Side-chain replacements in a nanobody against UPF0102 protein HKBW3S34_00748

The target was UPF0102 protein HKBW3S34_00748 from Candidatus Hakubella thermalkaliphila: MDMALSKGARGELLARQFLAQNGYTIIHTNYRCKIGEIDIIALRGETLSFVEVRSRYSSTVCHPLESVDWIKQWKIKRIAELFLSRNGKYGHLKVRFDIVTILQEGQRRTLQHIPDAFR

The starting binder was a nanobody (VHH): DVQLVESGGGLVQPGGSLRLSCAASGRTSSINTMGWFRQAPGKAREFVVAITWGGFTLDAVSLEGRFTISRDNAKNTVYLQINSLRPEDTAVYYCASATRGGNRITDDESVYDYWGQGTLVTVSS

Co-folded model of the target and the binder:
């Protein structure tokens, strides 16, 4: 167990590994600016995905929320626009906003990738 | 009503490879996830690997990536490629399927609704 990682950082690591295992190239993790942060920016084929990670590490049976509130959606879109303005080589790609949900309870893992979760 | 039939088990040498098959029949359009579990003598059944309809996979971290799942949707069949076989891989390998969960993938065996009867893999020295 990596005692240096927070529960949120562990969730982001699992999400990154899950996406990479499934053919995504990880462009950035924790892309930060004054507006906020995008958890994962990933590429597969002609689609650039800006990914929000939602995780739960308790003994509860509740799954992580599969939606993102409108304020967070607005921030993610603004950060994505900034990223694209600074990285013109991705300008031709289809842009997508995704959620990865993770429930970890002991040794059990339940993961879900929700492509195109908001626009 | 889904029926699952495993095949491809047998005796192999350490370091060798083996490919298992699991053919699904019945109401196969209801299947969202298929996976492989195994049970060694005297041990609890454990998760090996699973794949969703959409092709996303989840593998057991402890198996070090030696187990690869693939699928042929036209044949309603999943395959388990087992490489670098070790004596501790000796077990009955079970195919399982889950009919709900959408794009969710899990190593929790209680979620899997249908199970095959298993195929024995023996790794000898």
């Amino acid at each position: 167990m990596d005692m240096a990682l927070s529960k949120g950082a562990r969730g982001e690591l699992l999400a990154r590994q899950f996406l990479a295992q499934n053919g995504y190239t990880i462009i950035h993790t924790n892309y930060r600016c004054k507006i906020g942060e995008i958890d994962i920016i990933a590429l597969r084929g002609e689609t650039l995905s800006f990914v929000e990670v939602r995780s739960r590490y308790s003994s509860t049976v509740c799954h992580p929320l599969e939606s993102v509130d409108w304020i967070k959606q607005w921030k993610i879109k603004r950060i994505a626009e900034l990223f694209l303005s600074r990285n013109g080589k991705y300008g031709h790609l289809k842009v997508r906003f995704d959620i990865v949900t993770i429930l970890q309870e002991g040794q059990r893992r339940t993961l879900q990738h929700i492509p195109d979760a908001f626009r | 009503d889904v029926q699952l039939v495993e095949s491809g088990g047998g005796l192999v040498q350490p370091g060798g490879s083996l490919r298992l098959s699991c053919a699904a029949s019945g109401r196969t359009s209801s299947i969202n996830t298929m996976g492989w579990f195994r049970q060694a003598p005297g041990k609890a059944r454990e998760f090996v690997v699973a794949i969703t309809w959409g092709g996303f996979t989840l593998d057991a971290v402890s198996l070090e990536g030696r187990f690869t799942i693939s699928r042929d949707n036209a044949k309603n069949t999943v395959y388990l490629q087992i490489n670098s076989l070790r004596p501790e891989d000796t077990a009955v390998y079970y195919c399982a399927s889950a009919t709900r969960g959408g794009n969710r993938i899990t190593d929790d065996e209680s979620v899997y609704d249908y199970w095959g009867q298993g195929t024995l893999v023996t790794v000898s020295s």

The site combined a target helix, carrying L14, Q17, F18, Q21 and N22, with a strand running from R108 to H113. The binder's CDR3 lay along that strand, its I105 and D107 pairing backbone to backbone with target L111 and R109, while CDR2 reached both helix and strand. Numbering is sequential along each chain and follows no antibody scheme. All structures and changes in binding were computed, not measured. Each variant was compared with its parent, the best design up to that point.

D108F, in CDR3, reduced predicted binding. The aspartate had rested against target R108, and with phenylalanine there the binder could not be placed reliably. An acid probably suited the neighboring arginine better than a bulky, uncharged ring did.

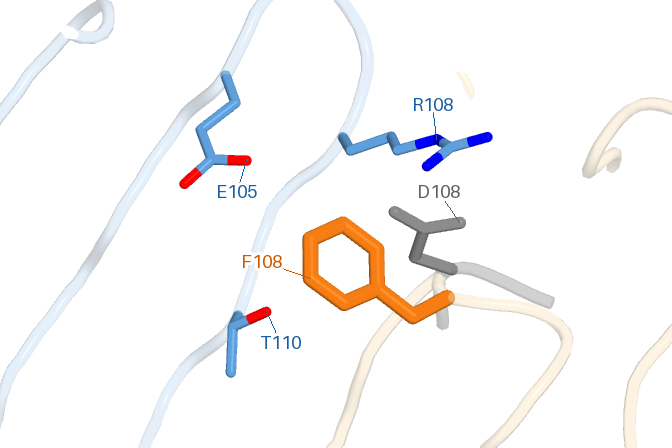
D108F near target E105, R108 and T110, with the old side chain in gray, the new one in orange and target residues in blue. In every panel, a dashed line is a polar contact in that particular model; a bond that most other predictions lack is treated as absent in the text.

The CDR3 pair R104N+D108Y was strongly disfavored by the calculation. Binder R104 had formed a salt bridge with target E66 and lain across T110 and Q112. No dependable pose emerged, so the cost could have come from shortening that side chain, from putting another ring at binder position 108, or from both.

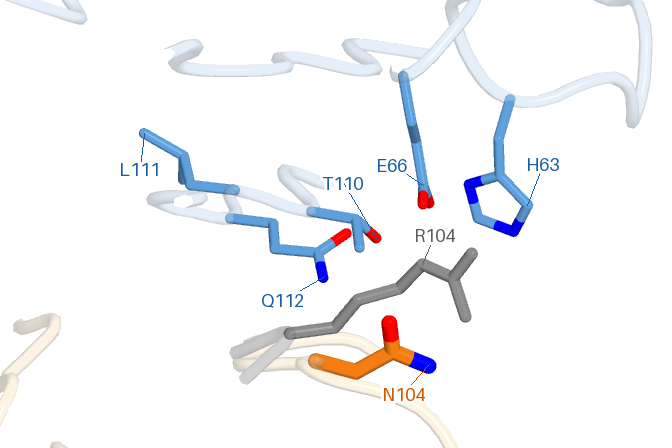
R104N, overlaid on the parent's pose, with target E66, T110 and Q112.

With N103T+R104H, also in CDR3, predicted binding was much weaker. In the parent, N103 had only grazed target L111, Q112 and H113. Histidine may have lacked the reach of arginine, or the branched threonine may have strained the loop, but the modelled complex was too uncertain to tell.

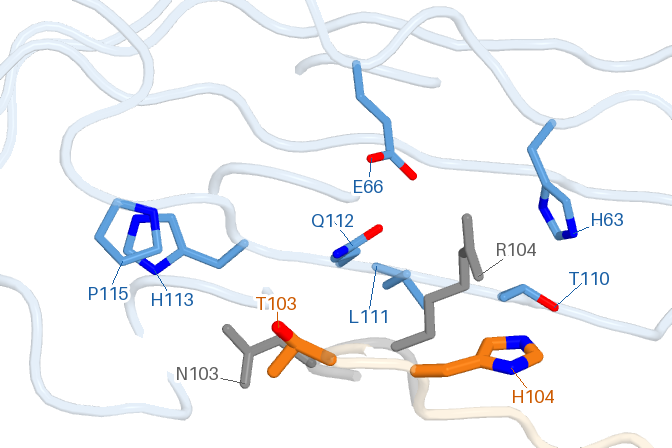
N103T+R104H, superimposed on the parent's pose, near target E66 and T110 through H113.

F56W+L58F, in CDR2, had a large negative predicted effect. Binder F56 had leaned on target N22, and binder L58 on target R109 and L111. Both replacements stayed hydrophobic but added bulk, and no convincing arrangement was found, suggesting limited room at one or both positions.

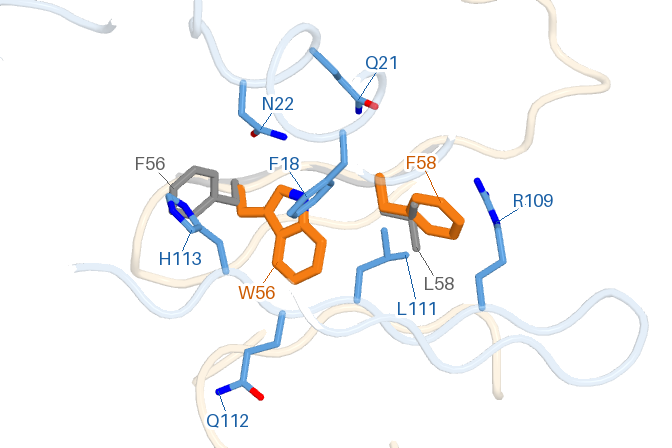
F56W+L58F, laid onto the parent's pose, with target F18, Q21, N22, R109 and L111.

R104L+T106S, in CDR3, improved predicted binding, and this variant became the parent. Leucine gave up the salt bridge to target E66 but still covered T110 and Q112. Serine kept threonine's hydrogen bonds to target T110 and the R109 backbone. Elsewhere, binder F56 gained contact with target Q21, and binder N103 met target F18 and hydrogen-bonded to N22. The salt bridge and the threonine methyl thus seemed dispensable, though neither replacement could be credited alone.

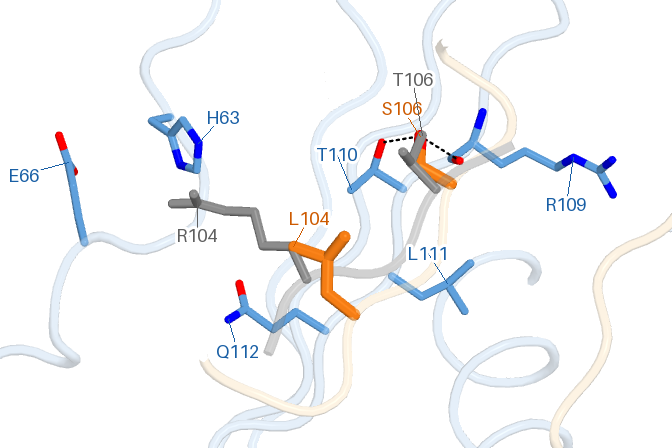
R104L+T106S with target E66 and R109 through Q112.

Predicted binding was essentially unchanged by D107S+V111D in CDR3, and the pair was not kept. Serine retained the backbone pairing with target R109 but lost the aspartate's salt bridge and packing. Binder position 111 only brushed target T110 before and after. Contacts elsewhere were both gained and lost, and may have balanced out.

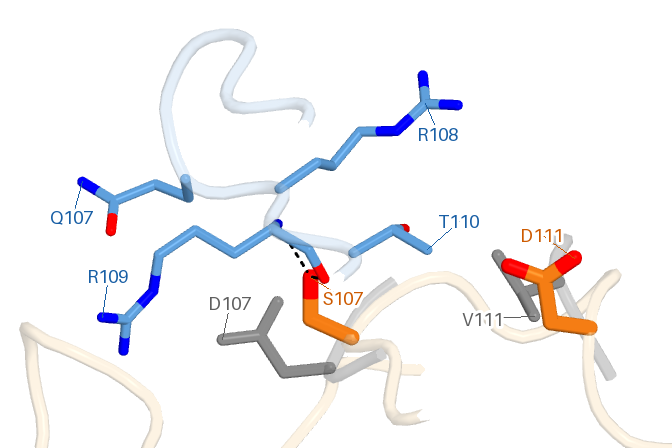
D107S+V111D beside target Q107, R108, R109 and T110.

G54R+N103D, spanning CDR2 and CDR3, was less likely to bind, by the model. The arginine reached target N22 but came close to the like charge of target R44. The aspartate kept the backbone pairing that N103 made with target H113, yet lost the hydrogen bond to N22. Either charge repulsion or an acid set against the nonpolar target F18 could have been responsible.

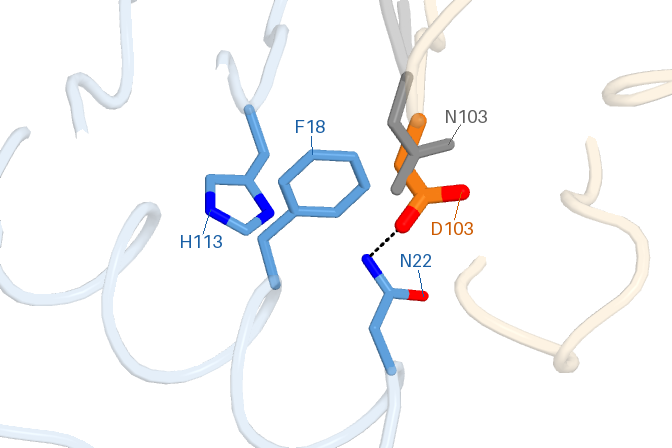
N103D with target F18, N22 and H113.

The calculation disfavored N103M+I105Y in CDR3. In the parent, these positions had paired with the backbone of target H113 and L111. The binder now adopted a different pose, with methionine just skimming target E81 and tyrosine finding no lasting partner. The larger side chains may not have fitted with the loop aligned along the strand.

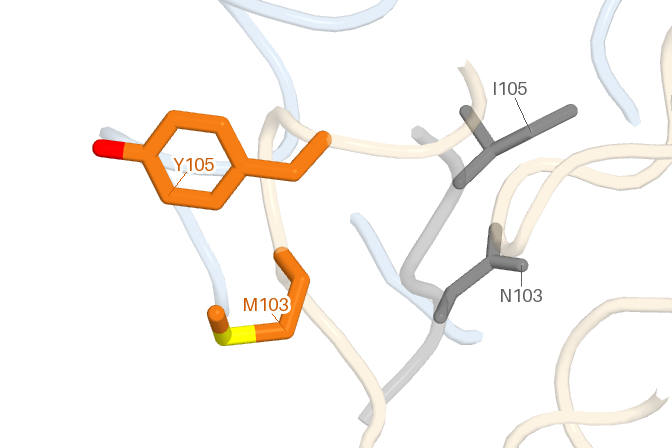
N103M+I105Y, with the parent binder laid onto the new pose and no target residue near enough to draw.

For T52M+D108N, in CDR2 and CDR3, predicted binding was weaker. Methionine reached target F18, while binder N103 lost its hold on both F18 and N22, perhaps through crowding. Asparagine gave up the salt bridge that D108 made with target R108 in this parent and stayed only loosely in touch. The new hydrophobic contact apparently did not repay those losses.

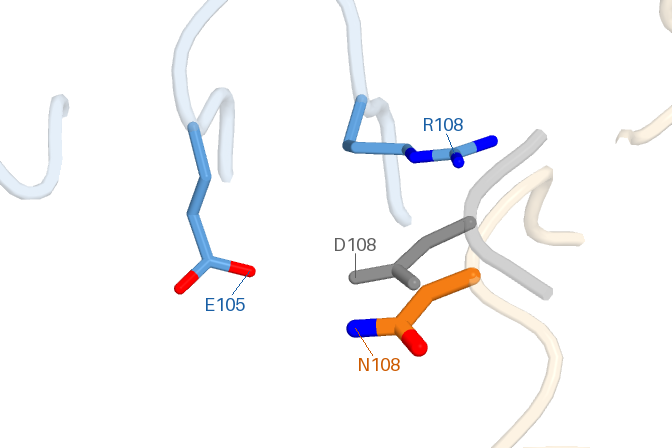
D108N beside target E105 and R108.

D59F+S106T, in CDR2 and CDR3, sharply reduced predicted binding. The backbone of binder D59 had hydrogen-bonded to target R109, and the variant had no trustworthy pose. Since the starting design had accommodated threonine at 106, the exchange of an acid for a ring near the target arginine was the likelier cause, although it was not tested alone.

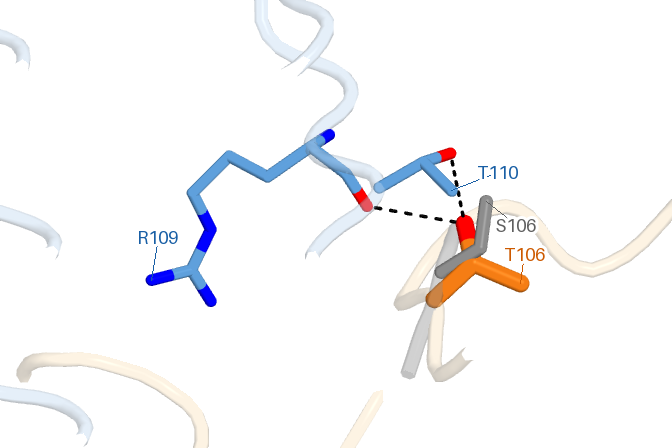
S106T with target R109 and T110.

N32Y+G102R, in CDR1 and CDR3, made little difference to predicted binding, so the parent stayed. Binder position 32 had no stable contact in either form, and position 102 remained at the fringe of target Q112 and H113. Binder D108 picked up a hydrogen bond to target S59, while binder N103 lost its bond to target N22, possibly an even trade.

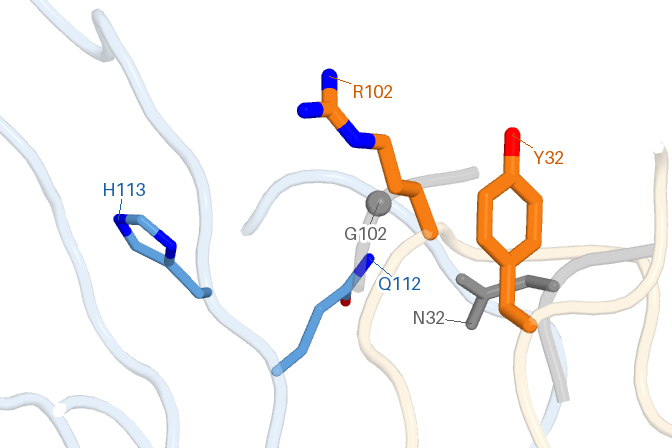
N32Y+G102R with target Q112 and H113.

The predicted effect of S106Y+D108Y in CDR3 was strongly negative. It removed both the small hydroxyl side chain that bonded to the target strand and the acid that paired with target R108. The binder's placement became uncertain, plausibly because tyrosines were too large for a stretch that ran so close to the target.

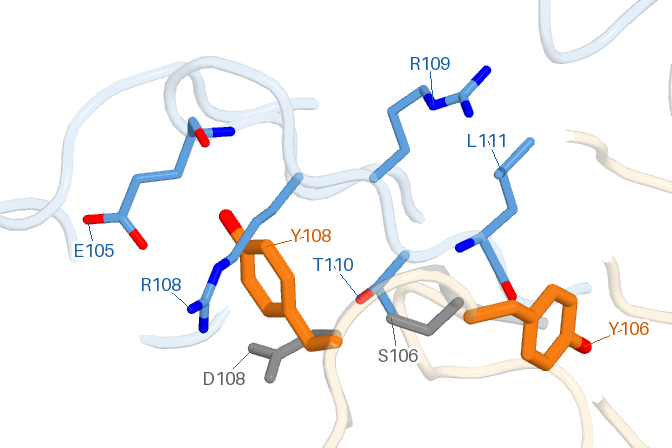
S106Y+D108Y, overlaid on the parent's pose, near target E105 and R108 through L111.

G102R+D107S, in CDR3, was favored by the calculation, and both replacements were carried forward. The arginine made no persistent target contact. Serine preserved the hydrogen bonds to the backbone of target R109 while shedding the salt bridge. Binder F56 gained contact with target L111, but binder N103 and L104 lost some of theirs. Each replacement had already appeared in a neutral pair, and the contacts did not explain why they helped together.

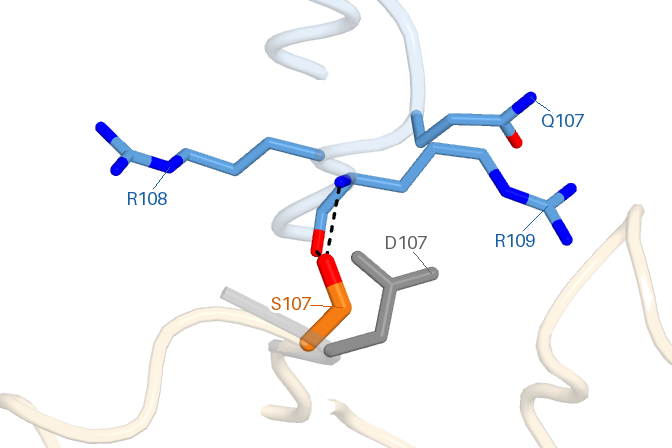
D107S beside target Q107, R108 and R109.

L104K alone, in CDR3, made predicted binding stronger and joined the parent. Leucine had by then touched only target Q112, whereas lysine lay across both T110 and Q112. A long, flexible chain with a charged tip probably suited these polar neighbors better. The interface also shifted: binder T52 hydrogen-bonded to target Q21 and binder F56 reached target L14, while binder I105 and S106 each gave up some contact with the strand.

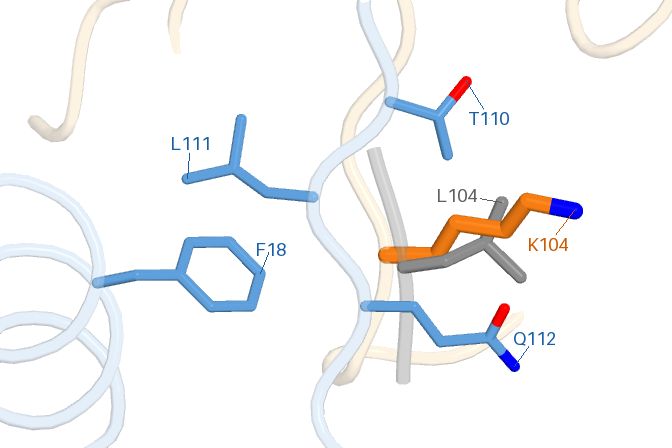
L104K with target F18, T110, L111 and Q112.

T52D+W53H, in CDR2, had a positive predicted effect and gave the next parent. Threonine had hydrogen-bonded to target Q21, and aspartate bonded to the adjacent N22 instead, a natural match of carboxylate and amide. Neither residue at binder position 53 held a steady contact. Binder D108 settled against target R108, and binder F56 left target L14. The new bond may have helped, but the two replacements were not separated.

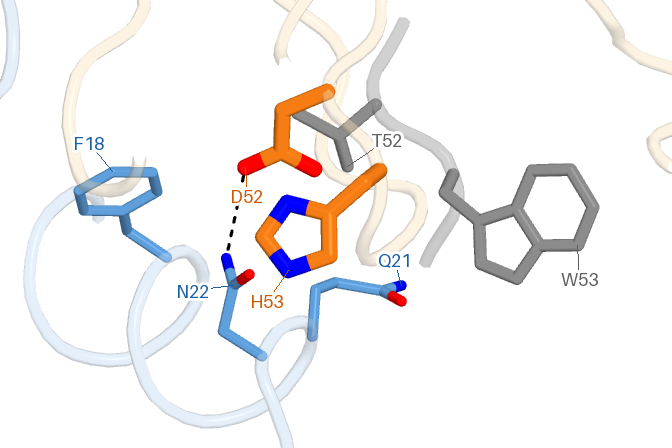
T52D+W53H near target F18, Q21 and N22.

L58F+S107F, in CDR2 and CDR3, was far less likely to bind, by the model. Both original residues had engaged target R109, leucine by packing and serine by hydrogen bonds to its backbone. The variant could not be positioned with confidence, and rings around that arginine may have obstructed the strand pairing.

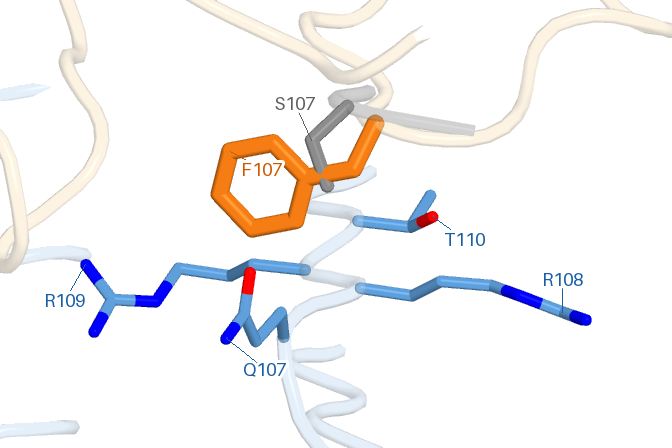
S107F, superimposed on the parent's pose, with target Q107 through T110.

Predicted binding fell steeply with F56G+N103S, in CDR2 and CDR3. Binder F56 had nestled among target Q17, F18, Q21 and L111, bridging helix and strand, while binder N103 had paired with target H113. No reliable pose remained. Glycine would have left that hydrophobic patch uncovered, a plausible cause, though the serine may have contributed.

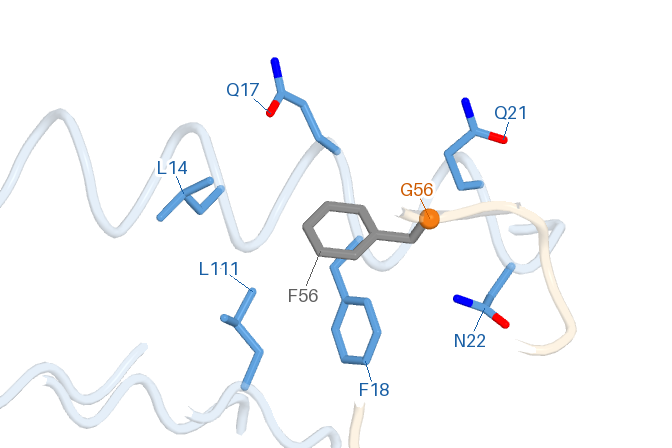
F56G, laid onto the parent's pose, among target Q17, F18, Q21 and L111.

G55K+S106N, in CDR2 and CDR3, was heavily disfavored by the calculation. Binder G55 had sat at the edge of target Q21, and binder S106 had hydrogen-bonded to target T110 and the R109 backbone. The new complex was poorly defined. Lysine may have disturbed a turn that needed glycine, or asparagine may have been too long for the serine's bonding geometry.

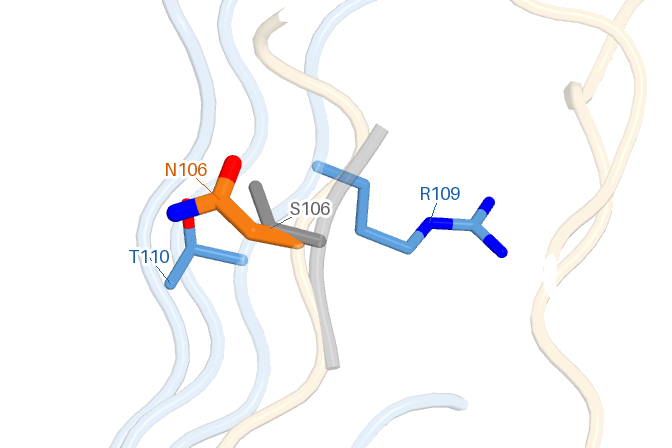
S106N beside target R109 and T110.

The best design overall carried T52D+W53H+G102R+R104K+T106S+D107S, with a confidently modelled interface and much stronger predicted binding than the start: DVQLVESGGGLVQPGGSLRLSCAASGRTSSINTMGWFRQAPGKAREFVVAIDHGGFTLDAVSLEGRFTISRDNAKNTVYLQINSLRPEDTAVYYCASATRGRNKISSDESVYDYWGQGTLVTVSS

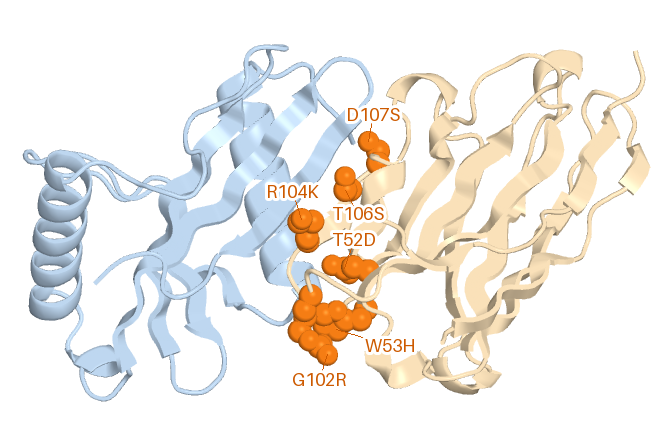
The whole final complex, with the target in pale blue, the binder in pale orange and side chains that differ from the start as orange spheres.

Taken together, the predictions favored a binder whose CDR3 paired with the target strand, through the backbones of binder N103, I105 and S107 against target H113, L111 and R109. Along that stretch they favored lysine at 104 over target T110 and Q112, isoleucine at 105 against target F18, small hydroxyl side chains at 106 and 107, and aspartate at 108 facing target R108. In CDR2 they favored phenylalanine at 56 between helix and strand, leucine at 58 against target R109, and aspartate at 52 bonding to target N22. Of the retained replacements, only the lysine was tested alone, and binder H53 and R102 had no clear role at the interface.

The salt bridges to target E66 and R109 could be spared, whereas every variant that replaced binder D108 had weaker predicted binding. The calculation also argued against aromatic rings at binder positions 58, 59 and 105 through 108, against enlarging or removing the ring at 56, and against replacing N103, although most of that evidence came from paired replacements.